Fitting a minibinder to the invasion protein IagB

A tryptophan sits on one of the helices of IagB, an invasion protein from Acidithiobacillus, with tyrosines and a phenylalanine nearby. This aromatic patch is part of the site for a 68-residue minibinder. All the structures and binding outcomes here are computed, and none is measured.

The target sequence: MFVHDSFHGTPISCIQQASRTYAVPRRDIFALMKNEGGTPGIAVRDSNGTQDLGPMQVNTCHLPFLRSYGYSYRVLKNNACANVMAGTWVFARCLAITGNLLSAAACYNAGPGNLAAAWQDGYVQRFAAHLGLQIQGAPIQSQPSAIPAGLSIGG

The starting binder: MNFDEFFDTSNLTEEERPVYMLFKATLEEAGGDKEKQRRVFRHFRARHPEFMEKLLGSNPDKFAEFLE

Structure prediction before any mutation:
């Protein structure tokens, strides 16, 4: 059996392997990849001088740790399967730290010390929508604001 | 952080090596905070039970309080 399809330039078999390795459901990995919108060979600069690399947009802040396990800058940027394995590691770390799926998505986007930023940017709401999860009593739909209406008014 | 001398890595498979990498990174993030450490142990016991049995099995009494 040969699967022809890829997702964001990444063979599905590699996504399945990352899912199995770190016990992260494939649906969560797909939802992160939809949010990130990356592909192999892409490096997007962040305002803090770091870069987001490849299909899962793995941030270069993880390189000091990942490099000792064979994940160089060039590998993370260009090798789709390595990128998804490393990105799933980052998410699994966030799951272990936060103990909560939506908080783990916030952690993936903005780091464990800045979860509110991912909510404010709409990242978590988009992640939940990709999974069909409800936030604040309604499914996430296209919104002109990065902050849910209830949060922006109640100040 | 002194947990390392009590971990048994001798029977980990190649597929479990990344899991050990993850486990150590998350334990280091927890630092000395006992509640965070218990959360990490609980997470890995739930998601990687065979890995945890191998890793802790040589010293079960050392880790009993973290698995409660």
């Amino acid at each position: 059996m040969f699967v022809h399809d890829s997702f964001h330039g990444t063979p599905i078999s590699c996504i399945q392997q990352a899912s199995r390795t770190y016990a992260v459901p494939r649906r969560d990995i797909f939802a992160l990849m939809k949010n990130e919108g990356g592909t192999p060979g892409i490096a997007v600069r962040d305002s803090n001088g770091t870069q987001d690399l490849g299909p899962m947009q793995v941030n270069t802040c993880h390189l000091p740790f990942l490099r000792s396990y064979g994940y160089s800058y060039r590998v993370l940027k260009n090798n789709a399967c390595a990128n998804v394995m490393a990105g799933t590691w980052v998410f699994a770390r966030c799951l272990a730290i936060t103990g909560n799926l939506l908080s783990a998505a916030a952690c993936y986007n903005a780091g464990p010390g800045n979860l509110a930023a991912a909510w404010q940017d709409g990242y978590v709401q988009r992640f939940a929508a990709h999974l069909g999860l409800q936030i604040q009593g309604a499914p996430i739909q296209s919104q002109p604001s990065a902050i849910p209406a209830g949060l922006s008014i109640g100040g | 952080m002194n947990f390392d001398e009590f971990f048994d890595t001798s029977n980990l498979t190649e597929e479990e090596r990344p899991v050990y990498m993850l486990f150590k990174a998350t334990l280091e993030e927890a630092g000395g905070d006992k509640e965070k450490q218990r959360r990490v142990f609980r997470h890995f016991r739930a998601r990687h039970p065979e890995f945890m049995e191998k890793l802790l099995g040589s010293n079960p009494d050392k880790f009993a309080e973290f698995l409660e």

The binder's first helix lies across the target's Tyr22, Phe65, Trp89 and Arg93, while its second meets the stretch from Leu95 to Ile97. Each trial edits the best binder so far, which we call the template.

Does binding rise after H43Y? Yes, it is predicted to rise. On the binder's second helix, Tyr43 rests against the target's Leu95 and Ala96, just as histidine did. The partners are unchanged, but the larger ring may cover these nonpolar residues better. The edit joins the template.

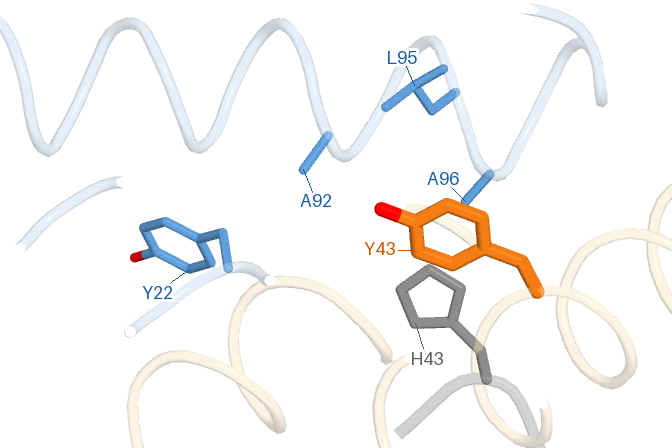
H43Y near the target's Leu95 and Ala96, with the old side chain in gray, the new one in orange and target residues in blue. Each close-up shows one of several predicted models, with close polar atoms joined by dashes; the discussion ignores those that don't recur across predictions.

Is E15R/P18R/M21F/T26S a stronger or weaker binder than the template? Stronger, in the prediction. All four edits lie on the first helix. Arg15 reaches the target's Thr21, where glutamate had no steady contact. Arg18 keeps proline's contacts with the target's Thr21 and Tyr22, adds Tyr69 and hydrogen-bonds to Tyr71. Phe21 takes methionine's place against the target's Phe65, Tyr69 and Trp89, a natural setting for a ring. Ser26 only grazes the target's Arg93 and Ala96, and the binder's Glu29 loses its salt bridge to Arg93. No single edit can claim the gain, and all four carry forward.

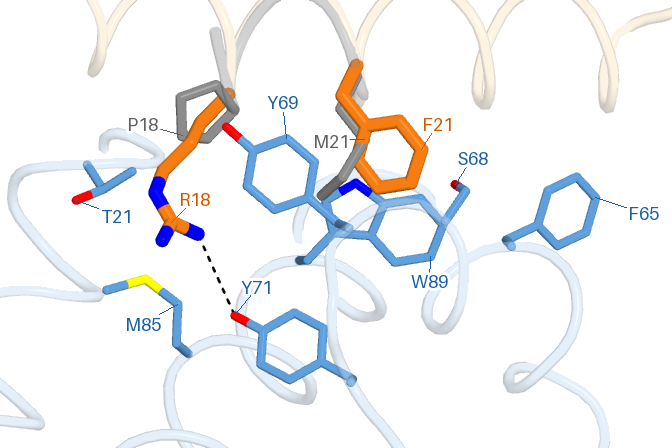
M21F and P18R among the target's Thr21, Phe65, Tyr69, Tyr71 and Trp89.

Which binds more tightly, V40F or the template? The template, by a wide predicted margin. Val40, on the binder's second helix, touches the target's Ile97. With phenylalanine there, no reliable complex emerges, perhaps because the ring needs more room than the spot offers.

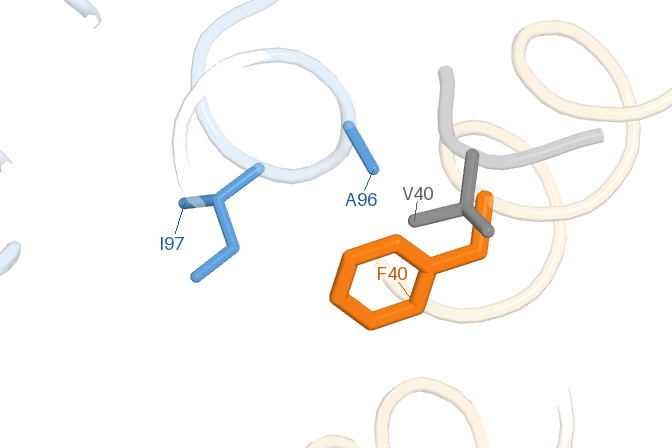
V40F beside the target's Ala96 and Ile97.

Does the binder attach better after R18E/R39K? No, it is expected to attach less well. Glu18 hydrogen-bonds to the target's Tyr22 but no longer reaches Tyr69 or Tyr71. On the second helix, Lys39 still touches the target's Thr98 but lacks arginine's hydrogen bond to the Ile97 backbone. Either loss could matter, and the template keeps both arginines.

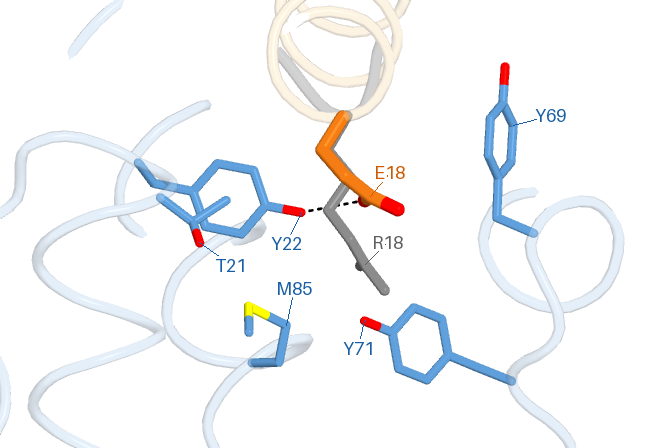
R18E with the target's Thr21, Tyr22, Tyr69 and Tyr71.

Does binding rise after R18P/S26T? No, predicted binding falls. These edits restore two starting residues. Thr26 settles against the target's Arg93 and Ala96, and the binder's Glu29 regains its salt bridge. But Pro18 cannot reach the target's Tyr69 or Tyr71, and the binder's Arg15 leaves Thr21. Those losses seem to outweigh the recovered contacts.

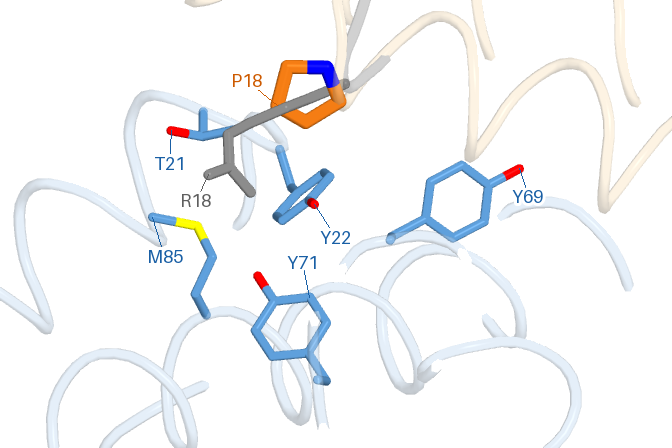
R18P with the target's Thr21, Tyr22, Tyr69 and Tyr71.

Is L22K/V40R stronger or weaker than the template? Much weaker, by prediction, with no dependable binding position. The binder's Leu22 normally nestles among the target's Tyr22, Trp89, Ala92 and Arg93. Lysine would bring a charge into that largely nonpolar hollow, while Arg40 would put a long, charged side chain by the target's Ile97. Either could be the obstacle.

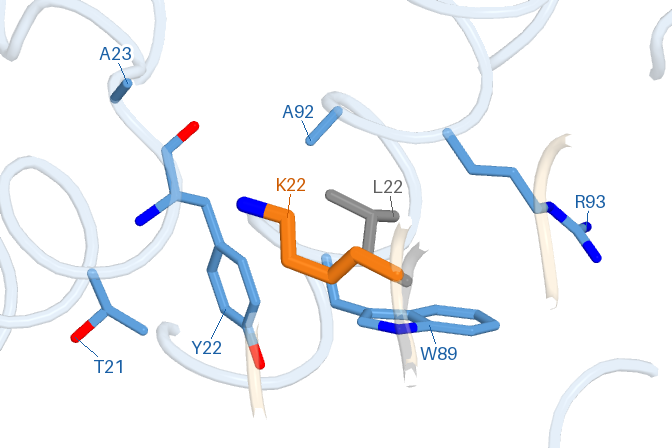
L22K laid onto the template's pose, near the target's Tyr22, Trp89, Ala92 and Arg93.

Which binds more tightly, F21L/E28D or the template? Neither, as they look equivalent in the model. Leu21 keeps the target's Tyr69 but gives up Phe65 and Trp89. Further along the first helix, Asp28 brushes the target's Phe65 as glutamate did. The contacts do not explain why the smaller footprint costs so little. The template stays.

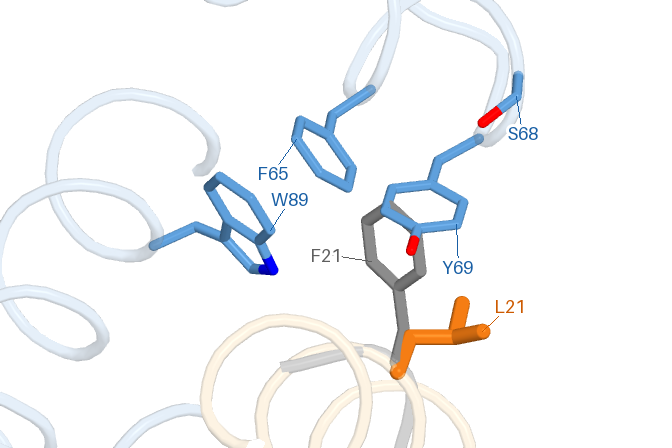
F21L facing the target's Phe65, Tyr69 and Trp89.

Does the binder attach better after L22E/E29D/R39L/Y43F? No, it is predicted to attach far less well, and it cannot be placed with confidence. Glu22 would carry a charge into leucine's hollow, and Asp29 shortens a side chain that reached the target's Ile97 and Pro112. Leu39 cannot make arginine's hydrogen bond to the target backbone, and Phe43 drops tyrosine's hydroxyl. Their separate effects are unknown.

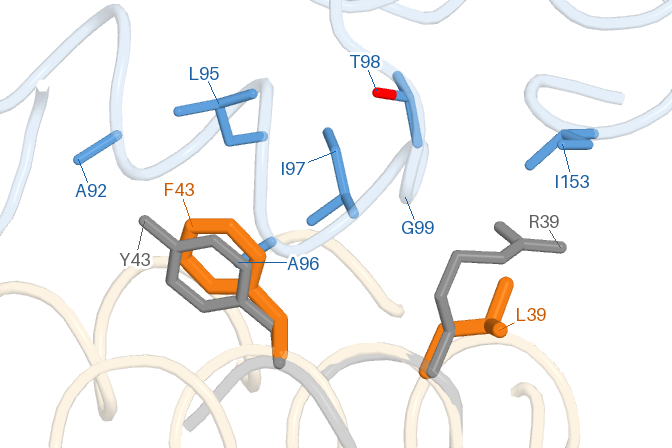
Y43F and R39L laid onto the template's pose, beside the target's Leu95, Ala96, Ile97 and Thr98.

Does binding rise after F21W? No, it stays flat in the prediction. Trp21 keeps the target's Tyr69 and Trp89 and trades Phe65 for Leu66 and Tyr71. This aromatic surface apparently accepts a bigger ring without rewarding it, so Phe21 remains.

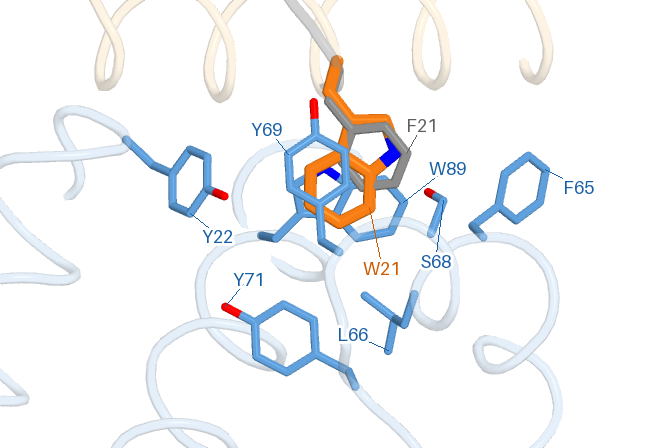
F21W among the target's Phe65, Leu66, Tyr69, Tyr71 and Trp89.

Is R47K stronger or weaker than the template? Neither, since the two are modelled about on par. At the end of the binder's second helix, Arg47 hydrogen-bonds to the backbone of the target's Ala23, whereas lysine simply leans on that residue. The bond seems dispensable, and the template is unchanged.

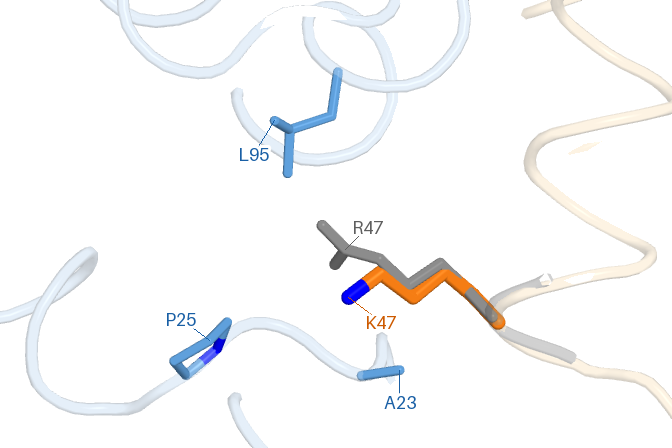
R47K near the target's Ala23, Pro25 and Leu95.

Which binds more tightly, F21A/A25L or the template? The template is predicted to, by far. Ala21 still touches the target's Phe65 and Tyr69 but loses Trp89. One turn along, Leu25 keeps alanine's contact with the target's Trp89 and adds Arg93. Alanine may leave a gap, leucine may crowd the tryptophan, or both.

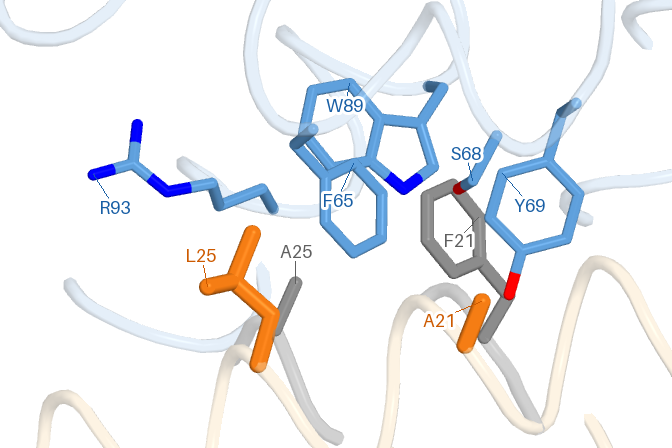
F21A and A25L opposite the target's Phe65, Tyr69, Trp89 and Arg93.

Does the binder attach better after A25G/R47Y? Yes, it is expected to attach better. Gly25 only skims the target's Trp89, which alanine rested on, and Tyr47 skims the target's Ala23 without arginine's hydrogen bond. The new contacts appear elsewhere: the binder's Arg18 reaches Met85, its Lys36 meets Ile97, and its Glu29 again forms a salt bridge with Arg93. Removing a methyl group may let the helix settle differently, though neither edit is tested alone. Both enter the template.

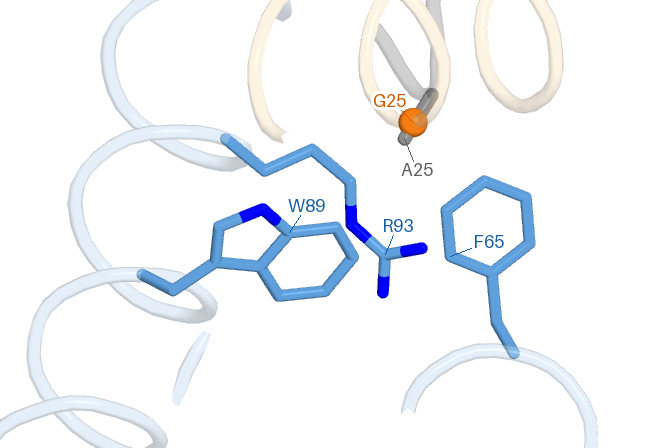
A25G opposite the target's Phe65, Trp89 and Arg93.

Does binding rise after R38K/H48F? No, predicted binding holds level. Position 38 on the binder's second helix has no steady target contact with either side chain. In the following loop, Phe48 keeps histidine's contact with the target's Tyr22 and adds Ala23, to no evident benefit. Neither edit is kept.

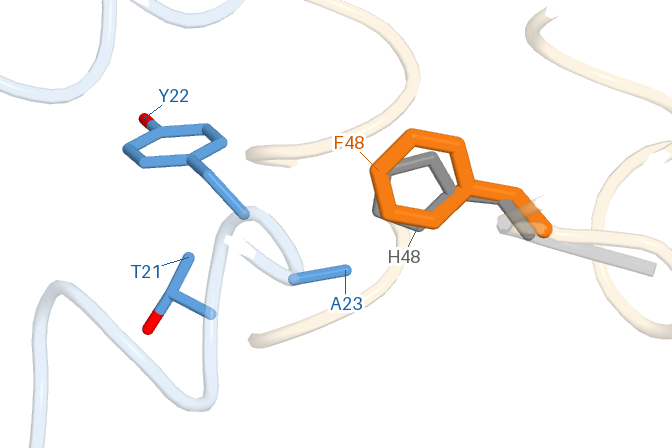
H48F beside the target's Thr21, Tyr22 and Ala23.

Is R18Q/F44Y stronger or weaker than the template? Far weaker, in the model. Gln18 makes a backbone hydrogen bond with the target's Tyr69 but loses Tyr22, Met85 and the bond to Tyr71. On the second helix, Tyr44 hardly meets the target's Ala96, much like phenylalanine. Arginine's lost reach is the visible change, although the added hydroxyl could disturb the binder's own packing.

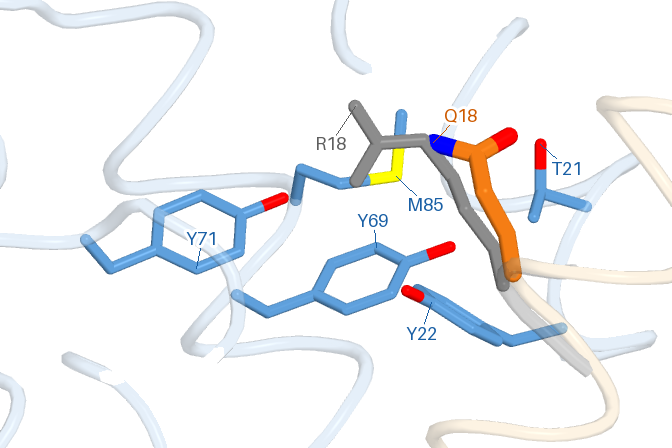
R18Q with the target's Tyr22, Tyr69, Tyr71 and Met85.

Which binds more tightly, L22W or the template? The template, with a large predicted lead. This edit alone leaves no trustworthy complex. Tryptophan is hydrophobic, but the hollow between the target's Tyr22, Trp89, Ala92 and Arg93 is probably too small for it. Together with the charged variants, this suggests that both size and polarity matter here.

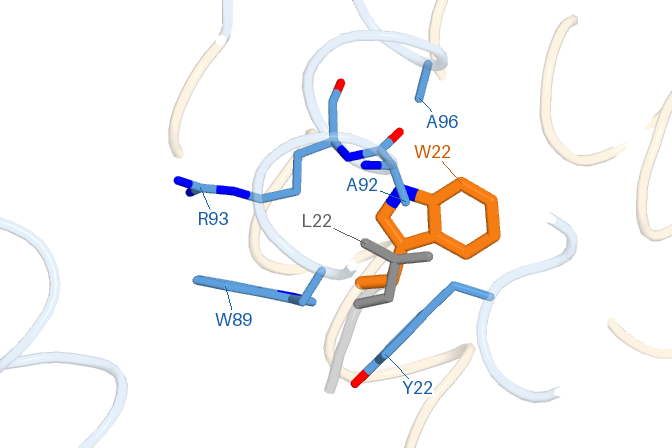
L22W against the target's Tyr22, Trp89, Ala92 and Arg93.

Does the binder attach better after R18I/F44L? No, its modelled attachment is much poorer. Ile18 holds the target's Thr21 and Tyr22 but misses Tyr69, Tyr71 and Met85, and Leu44 loses even the faint touch on the target's Ala96. A short, nonpolar residue seems a poor substitute for arginine, though the second edit may share the cost.

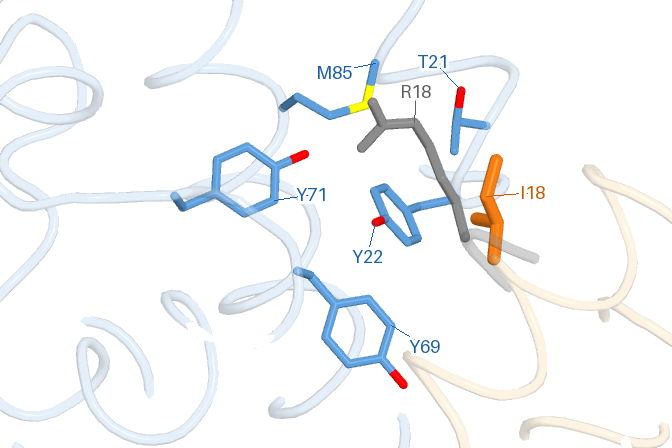
R18I with the target's Thr21, Tyr22, Tyr69, Tyr71 and Met85.

Does binding rise after H48F alone? No, the prediction is about as before. Phe48 again adds the target's Ala23 to its contact with Tyr22. Either ring appears adequate in this loop, and His48 stays.

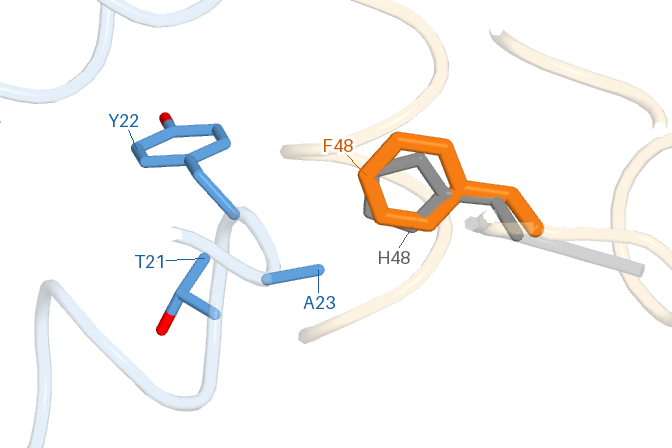
H48F on its own, beside the target's Thr21, Tyr22 and Ala23.

Is R18V/F21W stronger or weaker than the template? It is predicted to be much weaker. Val18 retains only the target's Tyr22, while Trp21 covers phenylalanine's partners and adds the target's Tyr71. Since F21W alone was neutral on an earlier template, losing Arg18 is the likelier cause.

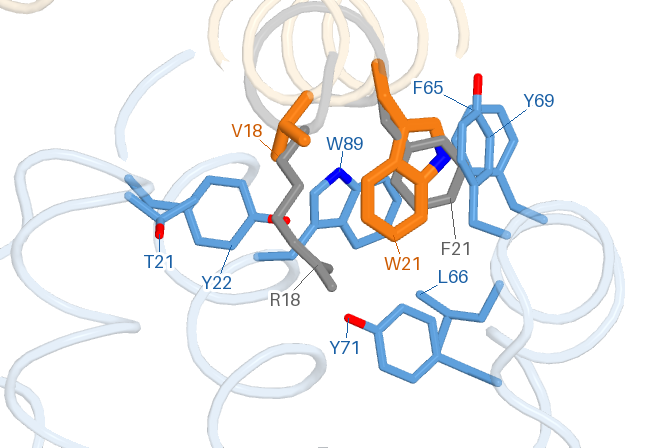
F21W and R18V near the target's Tyr22, Phe65, Tyr69, Tyr71 and Trp89.

The best design carries E15R/P18R/M21F/A25G/T26S/H43Y/R47Y. It has a confidently modelled interface and is predicted to bind far better than the start.

Its sequence: MNFDEFFDTSNLTERERRVYFLFKGSLEEAGGDKEKQRRVFRYFRAYHPEFMEKLLGSNPDKFAEFLE

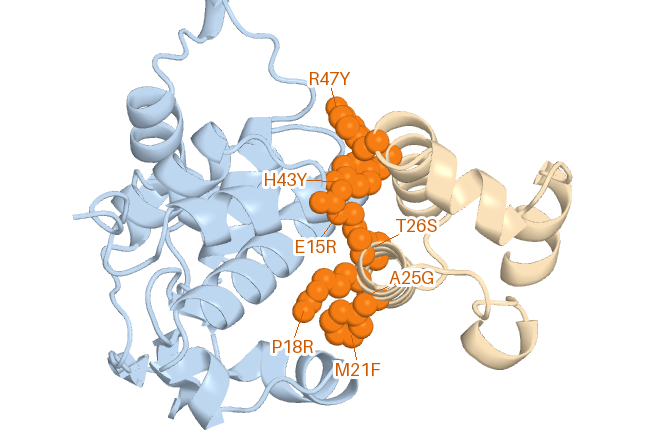
The whole final complex, with the target in pale blue, the binder in pale orange and side chains that differ from the start as orange spheres.

The predictions favor a first helix that fits the target's aromatic patch closely. Binder position 18 suits arginine, which can lie along the target's tyrosines and hydrogen-bond to Tyr71. Every replacement fares worse, although each comes with a second edit. Position 21 suits a sizeable hydrophobic residue, with leucine and tryptophan both tolerated, while position 22 is best left as leucine. The favored design also keeps position 25 small opposite the target's Trp89, with Glu29 paired to the target's Arg93.

On the binder's second helix, the predictions favor tyrosine at 43 over the target's Leu95 and Ala96, a compact valine at 40 and, less certainly, arginine at 39 for the target's Ile97 backbone. Positions 47 and 48 look more forgiving. The changes to avoid are bulk or charge at 22, large side chains at 40, shorter ones at 18, and alanine at 21 combined with leucine at 25.